A protein surface rich in charged and polar side chains is comfortable in water, so a binder has to repay every hydrogen bond it displaces. That is the problem at this site, where a helix lies beside strands and loops on a predicted DNA-binding protein with a PD1-like DNA-binding motif, from Oscillospiraceae.

The target sequence, which may be a single domain, is: MPAIMNHKIGRLLAIRLGPGEDLLRGILESCQKYDFQNAALLSGIGSLKEVRIFNECLMSTTGEEIVYGYDQEPRAWGGRQGVMELCSVKGTVYTSPNGKSTHDLHVAFSNSAGTVLGGRLAEGSLVNLTAEIVIGELL

The starting design is an antibody Fv: VH: QVQLQQSGAELVKPGASVKISCKASGYTSEFVFFNWVKQRPGKGLEWIGQIFLLNGKTNYNGKFKGKATLTADKSSSTAYMQFSSLTSEDSAVYFCARSFPYGESGMDYWGQGTTLTVSS VL: DIQMTQTTSSLSASLGDRVSISCRASQDIKRYLNWYQQKPDGTVKLLIHYASRLQSGVPSRFSGSGFGTDYSLTITNLEQEDIATYFCQQDDDSPLTFGAGTKLEIK

The two are predicted to dock like this:
């Protein structure tokens, strides 16, 4: 039996993150600023110069994050160093009982060779030029 | 770098009130919690509560509700904790500590601590 | 309230040793687990956040691991400056709670 939560969409928030901004922090701080208690990412695209993710299929059982970018990922497949396409950031943001924003956000991103990778978004994923994100309030 | 500077030691009588301050300097942000933590010898660390600098929203450990009152001044990046009706059980070192309002962060900067002594 | 248990209250080790400090939560805390160091002079620093992320400026000889209810802090190549009390702290649910601490001493 699936768990069902019946929501209505409230306000929409369109944000643009610029060079060097943290993708996760930018999303969470925007939700905090407009007091979105629960939110869904409706769209999210852009370019990244560093990506940090958790992916159990690619990580040790200790849950260490995986880092993609200049100095921390092989660039054997070619392409521009440190630049990746953010193809999607999707998921939900919640306010937990301790007052913190928590999330279940996942990204898909590609390198210059067209390889698509992904996982749960971690703090420290940095925007290259822009990230354009649309956030819907869940009521 | 961020530094948290707390007000000086307090020596007070039972039944008094006291207000301890914590000022953030350096690279500051309004998107932070100021946390308050009590440490008595042999009792470990107890979280008292937090205040969100952006909007002043508080979250208290129920054990300290009614005992401690948290406030903040956004323009000066300063948090305050006021105690009322002090007893000898309130004698402790009190720390402030900064954290971000997201689940992957910890209390990344701590103040030096403020010693409160309640004696008759 | 989520109880955080550090069963070892005191730990003696020699310089250069590898030591591990355990921390257990009374329920799954989803890796929202932080480690703090309190030096003898009372100063407190964050070492590890989110179970395994090394805080900026902390030496790489510190590491954290764990998931669910069981977490550990590991210090390799123990140095004199590592003499301190180490606290775990959960950040999953209110109130935030700390372990009782593990005092590390040099024998």
């Amino acid at each position: 039996m699936p768990a069902i939560m019946n929501h209505k969409i409230g306000r929409l928030l369109a944000i643009r993150l610029g060079p060097g901004e943290d993708l996760l922090r930018g999303i969470l701080e925007s939700c905090q600023k407009y007091d979105f208690q629960n939110a869904a990412l409706l769209s999210g695209i852009g370019s990244l110069k560093e990506v940090r993710i958790f992916n159990e299929c690619l990580m040790s059982t200790t849950g260490e994050e995986i880092v993609y970018g200049y100095d921390q990922e092989p660039r054997a497949w070619g392409g521009r160093q440190g630049v990746m396409e953010l193809c999607s950031v999707k998921g939900t943001v919640y306010t937990s009982p301790n007052g913190k924003s928590t999330h279940d956000l996942h990204v898909a991103f590609s390198n210059s060779a067209g390889t698509v990778l992904g996982g749960r978004l971690a703090e420290g994923s940095l925007v290259n030029l822009t990230a354009e994100i649309v956030i819907g309030e869940l009521l | 770098q961020v530094q948290l500077q707390q007000s000086g030691a307090e020596l007070v009588k039972p039944g008094a009130s006291v207000k301890i301050s914590c000022k953030a300097s350096g690279y500051t942000s309004e998107f932070v919690f100021f946390n308050w933590v009590k440490q008595r010898p042999g009792k470990g660390l107890e979280w008292i509560g937090q205040i969100f600098l952006l909007n002043g929203k508080t979250n208290y450990n129920g054990k300290f509700k009614g005992k401690a009152t948290l406030t903040a001044d956004k323009s000066s990046s300063t948090a305050y904790m006021q105690f009322s009706s002090l007893t000898s059980e309130d004698s402790a070192v009190y720390f402030c500590a900064r954290s971000f309002p997201y689940g992957e962060s910890g209390m990344d900067y701590w103040g030096q601590g403020t010693t409160l002594t309640v004696s008759s | 309230d989520i109880q955080m248990t550090q069963t070892t209250s005191s730990l003696s080790a020699s310089l250069g040793d590898r030591v591990s400090i355990s921390c257990r939560a009374s329920q799954d805390i989803k890796r929202y687990l932080n480690w703090y160091q309190q030096k003898p002079d009372g100063t407190v620093k964050l070492l590890i956040h989110y179970a395994s992320r090394l805080q900026s400026g902390v030496p790489s000889r510190f590491s954290g691991s764990g998931f669910g209810t069981d977490y550990s802090l590991t210090i390799t190549n123990l140095e004199q400056e590592d003499i301190a009390t180490y606290f775990c702290q959960q950040d999953d649910d209110s109130p935030l709670t700390f372990g009782a601490g593990t005092k590390l001493e040099i024998k």

Residues are numbered sequentially along each chain, not by an antibody scheme. Every structure and outcome here is computed, and none is measured. Each trial modifies the current lead, the best design up to that point.

## Proline and lysine in CDR-H3

What comes of heavy-chain Tyr102Pro + Glu104Lys? The variant ranks far lower and has no reliable pose. Tyr102 lies against target Arg25, Leu28 and Glu29, while Glu104 forms a salt bridge with target Arg120. Losing the ring, constraining the backbone and reversing the charge could each contribute.

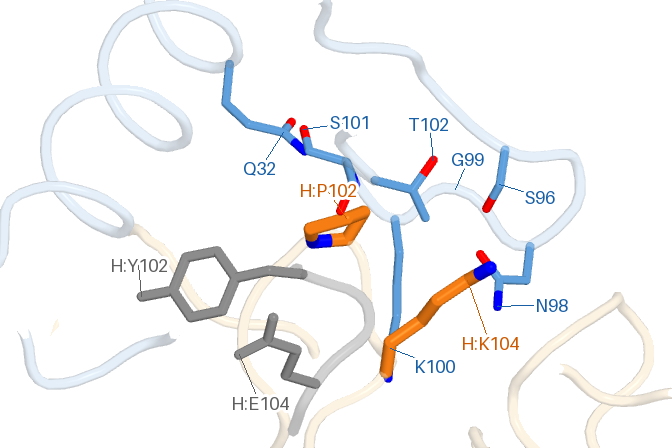
Heavy-chain Tyr102Pro + Glu104Lys, laid onto the earlier pose near target Gln32, Lys100 and Ser101, with old side chains gray, new ones orange and target residues blue. Only one of the repeated predictions is pictured each time, with dashes for its possible hydrogen bonds; only those that persist from model to model count as bonds in the text.

## Moving a hydroxyl

How does heavy-chain Phe31Tyr + Tyr102Phe fare? Predicted binding is weaker, and the placement is uncertain. Phe102 lacks the hydroxyl that could supply Tyr102's hydrogen bond to target Glu29. Tyr31 adds one to a ring that rests against target Glu29 and Lys33. Either change might be responsible.

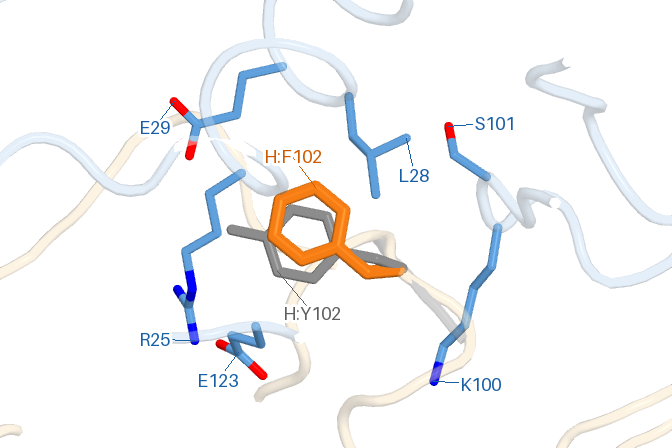
Heavy-chain Tyr102Phe beside target Arg25, Leu28 and Glu29.

## Two neutral polar side chains

What about heavy-chain Tyr102Gln + light-chain Asp92Thr? This pair ranks much worse, with no dependable structure. Glutamine can hydrogen-bond but offers less nonpolar surface to target Leu28. Asp92 only grazes target Asn98, though its part cannot be separated out.

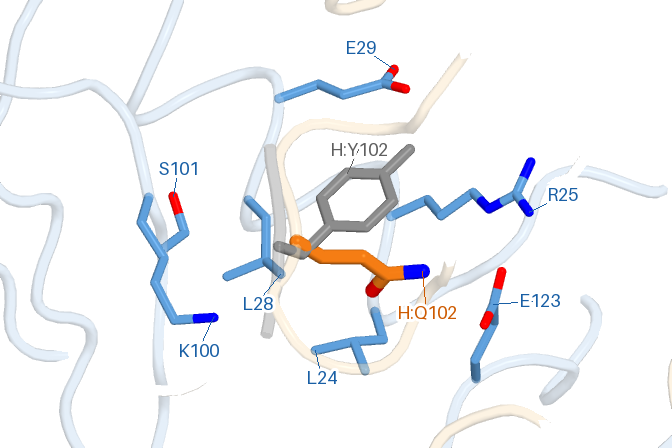
Heavy-chain Tyr102Gln near target Arg25, Leu28 and Glu29.

## Tryptophan in CDR-L1

Is there room for light-chain Tyr32Trp? Predicted affinity is far lower, and the model cannot settle on a complex. Tyr32 makes only glancing contact with target Thr102 and Arg120, so the larger indole may crowd that edge or disturb neighboring binder loops.

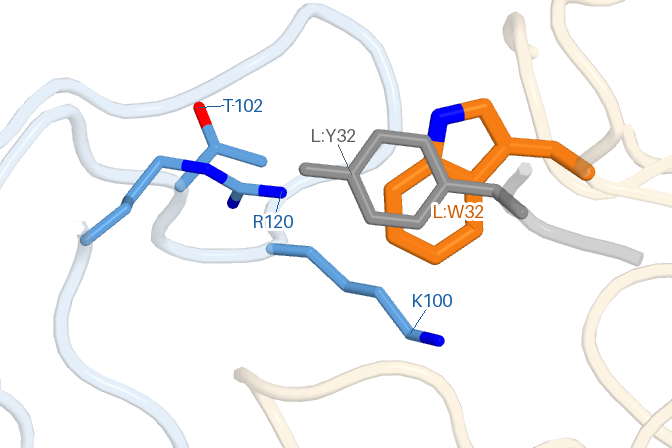
Light-chain Tyr32Trp with target Lys100, Thr102 and Arg120.

## Phenylalanine in CDR-L1

And light-chain Tyr32Phe? It ranks lower, again without a trustworthy pose. Only the hydroxyl is removed, so with the tryptophan result this suggests that tyrosine's size and polar tip both matter. Its sparse target contacts do not show why.

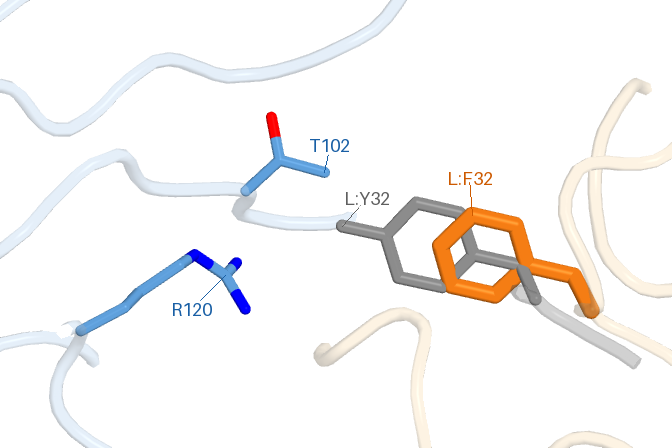
Light-chain Tyr32Phe next to target Thr102 and Arg120.

## Histidine and arginine in CDR-H3

Where does heavy-chain Tyr102His + Ser105Arg land? It is predicted to bind worse, and its position on the target is unresolved. Histidine is a smaller, more polar ring to set against target Leu28. Ser105's backbone hydrogen-bonds to target Lys100, so arginine there may bring like charges together.

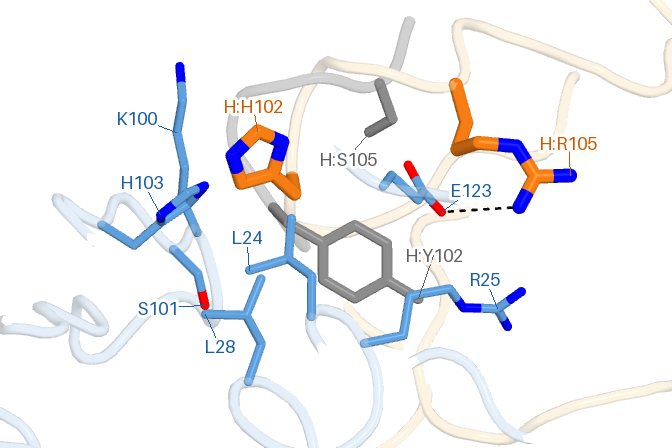
Heavy-chain Tyr102His + Ser105Arg among target Arg25, Leu28, Lys100 and His103.

## Methionine and glycine

What follows from heavy-chain Phe100Met + light-chain Ser94Gly? The design ranks worse and docks uncertainly. Phe100 just brushes target Arg25 and Lys100, and methionine offers neither a charged partner. Glycine removes the side chain that sits against target Asn98 and may loosen CDR-L3.

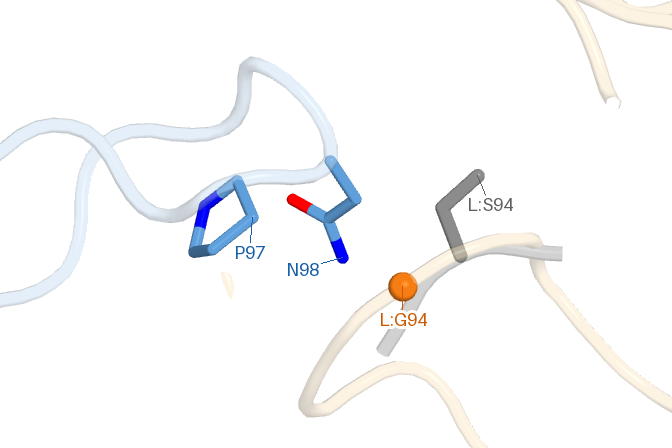
Light-chain Ser94Gly near target Pro97 and Asn98.

## Editing the acids

How do heavy-chain Glu104Asp + light-chain Asp91Ser perform? Predicted binding is much weaker, with no convincing pose. Glu104 reaches target His103, Arg120 and the Glu123 backbone, which a shorter aspartate may struggle to do. Serine cannot keep Asp91's salt bridge to target Lys100. The starting design remains the current lead.

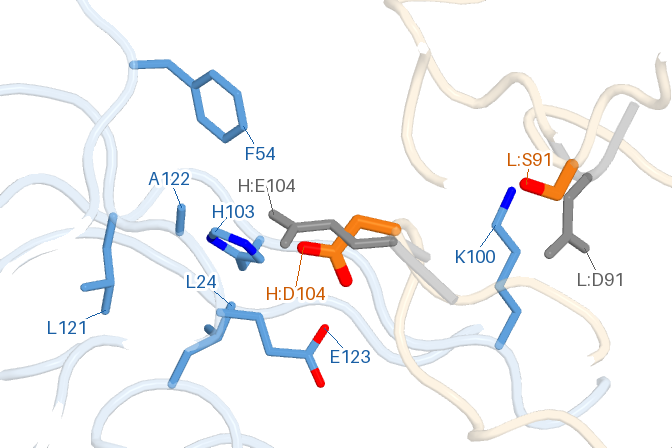
Heavy-chain Glu104Asp + light-chain Asp91Ser with target Lys100, His103 and Glu123.

## Replacing two rings

What happens with heavy-chain Phe100Glu + Tyr102Val? The variant ranks higher, and both substitutions enter the current lead. Where Phe100 scarcely meets target Arg25, Glu100 forms a salt bridge with it. Val102 gives up tyrosine's hydrogen bonds but keeps the nonpolar contact with target Leu28. Heavy-chain Phe31 also gains contact with target Gln32.

The two sites may be dividing the work, with an acid for the arginine and a compact hydrocarbon for the leucine. Neither substitution is tested alone.

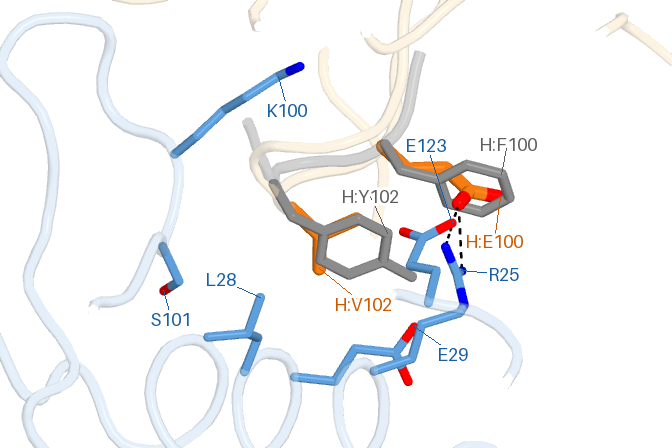
Heavy-chain Phe100Glu + Tyr102Val facing target Arg25, Leu28 and Glu29.

## One extra carbon at each site

What does heavy-chain Gly103Ala + light-chain Asp91Glu do? Predicted affinity is lower. Ala103 keeps the backbone hydrogen bond to target Ser101 and adds contact with target Thr102. Glu91 retains the salt bridge to target Lys100 but loses the side-chain hydrogen bond to target Asn98. Heavy-chain Phe31 also loses contact with target Glu29 and Gln32, so the losses may outweigh the added packing.

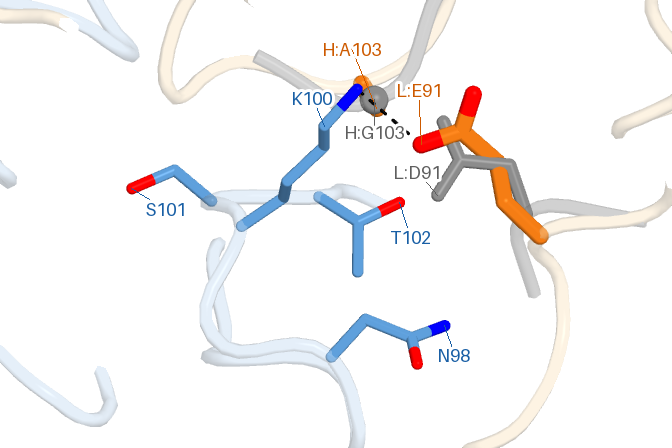
Heavy-chain Gly103Ala + light-chain Asp91Glu beside target Asn98, Lys100, Ser101 and Thr102.

## Aromatics on both chains

How does the site take heavy-chain Val102Trp + light-chain Arg53Tyr? The pair ranks far worse, and no pose is credible. Tryptophan may be too bulky where valine meets target Leu28. Tyrosine also removes the charge behind Arg53's salt bridges to target Glu65 and Glu123.

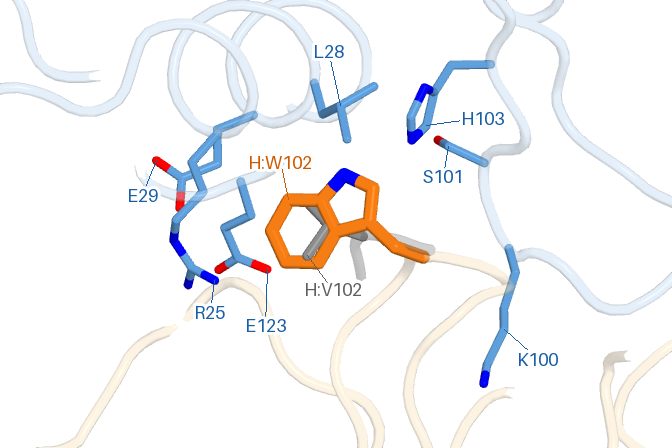
Heavy-chain Val102Trp near target Arg25, Leu28 and Glu29.

## Leucine and arginine

What is the effect of heavy-chain Phe33Leu + light-chain Tyr50Arg? The variant is predicted to bind worse, in an uncertain orientation. Leucine lacks the flat face that Phe33 presents to target Gly99 and Lys100. Tyr50 rests on target Phe54 and hydrogen-bonds to target Arg120, which could repel an arginine.

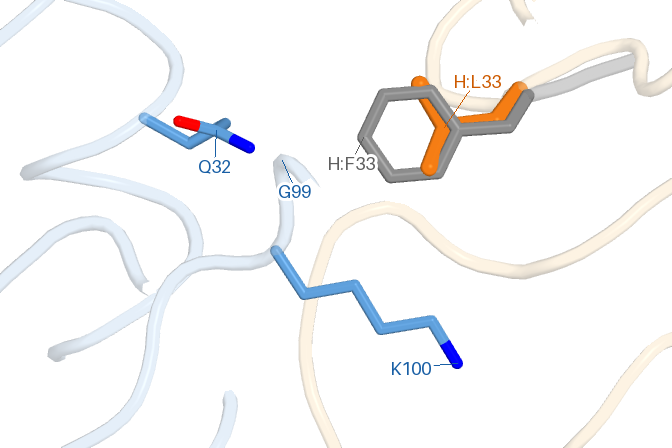
Heavy-chain Phe33Leu with target Gln32, Gly99 and Lys100.

## Serine in CDR-H2

Does heavy-chain Leu54Ser make a difference? It ranks lower, and the complex is poorly defined. Leu54 has no consistent contact with the target, so the contacts do not explain this result.

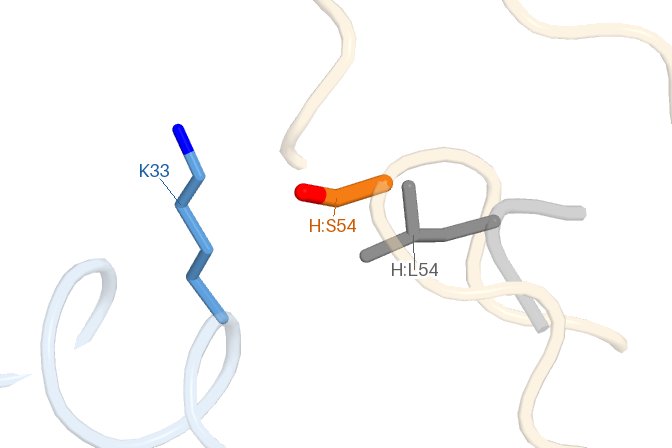
Heavy-chain Leu54Ser near target Lys33.

## Longer side chains in the third loops

How about heavy-chain Gly106Tyr + light-chain Asp93Glu? Predicted binding is far weaker, without a reliable placement. Gly106 lies at the fringe of target Lys100, where a ring may not fit or may alter CDR-H3's shape. Glutamate lengthens a side chain already touching target Pro97.

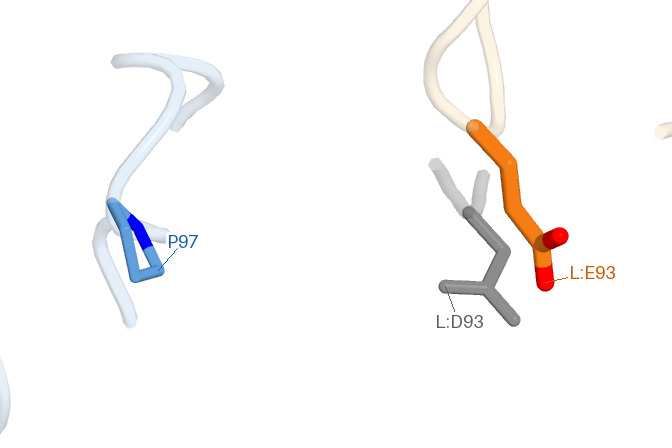
Light-chain Asp93Glu beside target Pro97.

## Glutamine in CDR-H2

What does heavy-chain Leu54Gln bring? It ranks better and becomes the current lead. Like leucine, Gln54 makes no steady target contact in this model. Elsewhere, the light-chain Ser94 backbone gains a hydrogen bond to target Asn98, while heavy-chain Phe31 loses contact with target Glu29.

These shifts offer no clear explanation. Given the serine result, polarity alone seems insufficient, and a long side chain with a polar end may suit this spot near target Lys33.

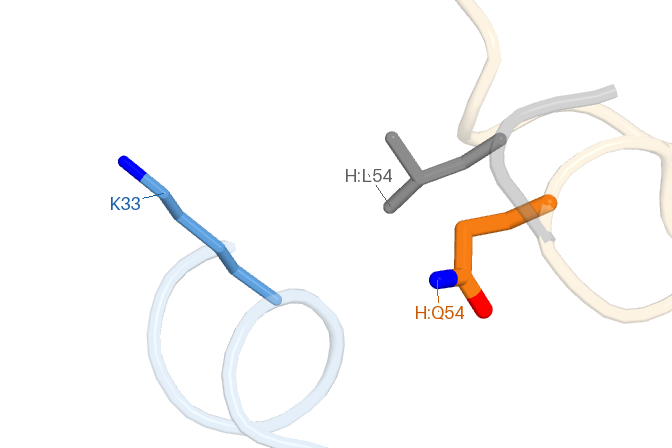
Heavy-chain Leu54Gln near target Lys33.

## Proline and glycine in CDR-H3

What results from heavy-chain Pro101Ser + Gly103Leu? Predicted affinity is higher, and both substitutions are carried forward. Pro101 leans on target Gln32, whereas the new serine hydrogen-bonds to it through both side chain and backbone. Leu103 adds packing against target Leu24, Arg25, Leu28 and Glu123. Both positions keep their backbone hydrogen bonds to target Ser101.

The pose shifts, and heavy-chain Glu100 and Glu104 no longer sit close to the like charges of target Glu29 and Glu123, respectively. Leucine plausibly covers a nonpolar patch beyond the reach of glycine or alanine, but the gain belongs to the pair.

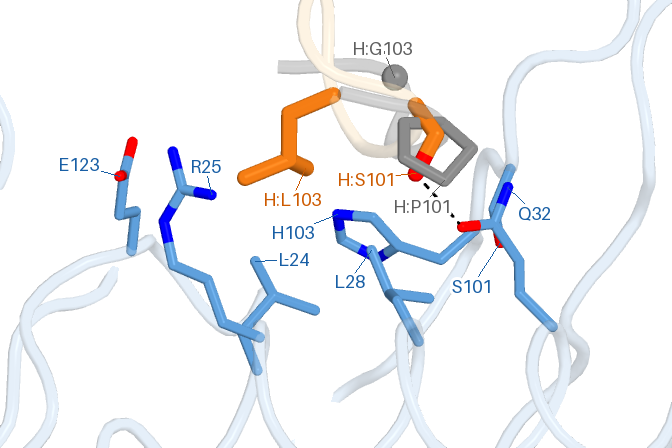
Heavy-chain Pro101Ser + Gly103Leu among target Leu24, Arg25, Leu28, Gln32 and Ser101.

## The second loop of each chain

How does heavy-chain Phe52Asn + light-chain Arg53Lys turn out? It ranks higher and takes over as the current lead. Asn52 replaces a ring's contact with target Gln32 with a hydrogen bond, a natural match between amides. In this pose, neither arginine nor lysine at light-chain position 53 holds a steady target contact.

Some contacts disappear, including heavy-chain Phe33 against target Gly99 and heavy-chain Gln50's hydrogen bond to the target Asn98 backbone. The new bond is a plausible benefit, though the lysine may contribute too.

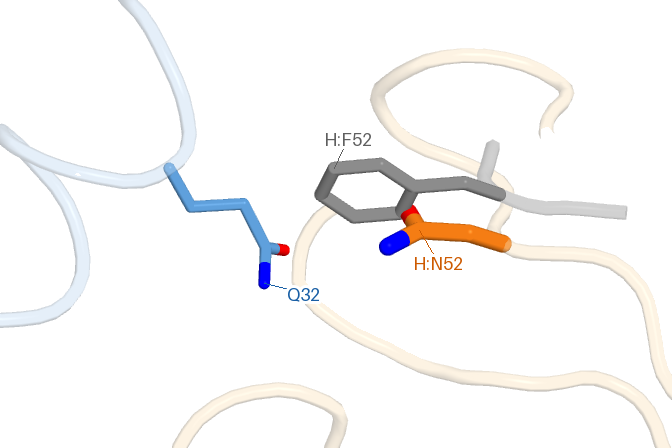
Heavy-chain Phe52Asn facing target Gln32.

## What this target wants

The best design overall carries heavy-chain Phe52Asn + Leu54Gln + Phe100Glu + Pro101Ser + Tyr102Val + Gly103Leu and light-chain Arg53Lys. It ranks far above the start, and its interface is predicted with confidence.

Its sequence is: VH: QVQLQQSGAELVKPGASVKISCKASGYTSEFVFFNWVKQRPGKGLEWIGQINLQNGKTNYNGKFKGKATLTADKSSSTAYMQFSSLTSEDSAVYFCARSESVLESGMDYWGQGTTLTVSS VL: DIQMTQTTSSLSASLGDRVSISCRASQDIKRYLNWYQQKPDGTVKLLIHYASKLQSGVPSRFSGSGFGTDYSLTITNLEQEDIATYFCQQDDDSPLTFGAGTKLEIK

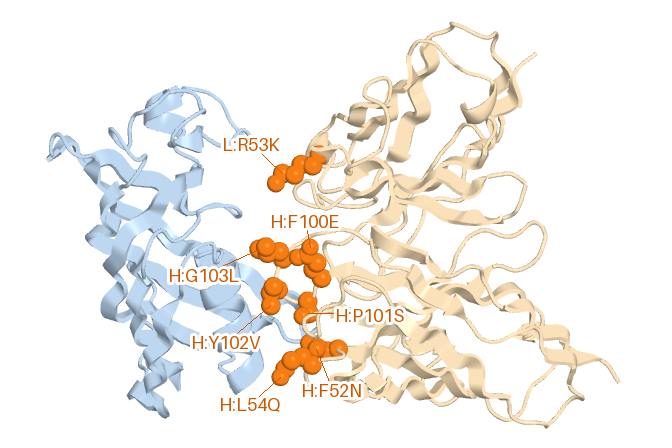
The final complex, with the target pale blue, the binder pale orange and side chains that differ from the start as orange spheres.

The predictions favor a heavy chain matched to the target's helix. They favor an acid at heavy-chain position 100 for target Arg25, and aliphatic side chains at 102 and 103 over target Leu28, with Leu103 also reaching target Leu24. Target Gln32 suits small hydrogen-bonding partners, here heavy-chain Asn52 and Ser101.

Around that core, heavy-chain Phe31 covers target Glu29, Gln32 and Lys33, and heavy-chain Gln54 now touches target Lys33 too. Heavy-chain Lys57 pairs with target Asp35, heavy-chain Asn59 hydrogen-bonds to the target Asn98 backbone, and light-chain Tyr32 rests on target Lys100.

The clearest things to avoid, each tested alone, are tryptophan or phenylalanine at light-chain position 32 and serine at heavy-chain position 54. From paired substitutions, and so less firmly, the predictions also disfavor large rings at heavy-chain Val102 and Gly106, and altering the charge or reach of heavy-chain Glu104 and light-chain Asp91.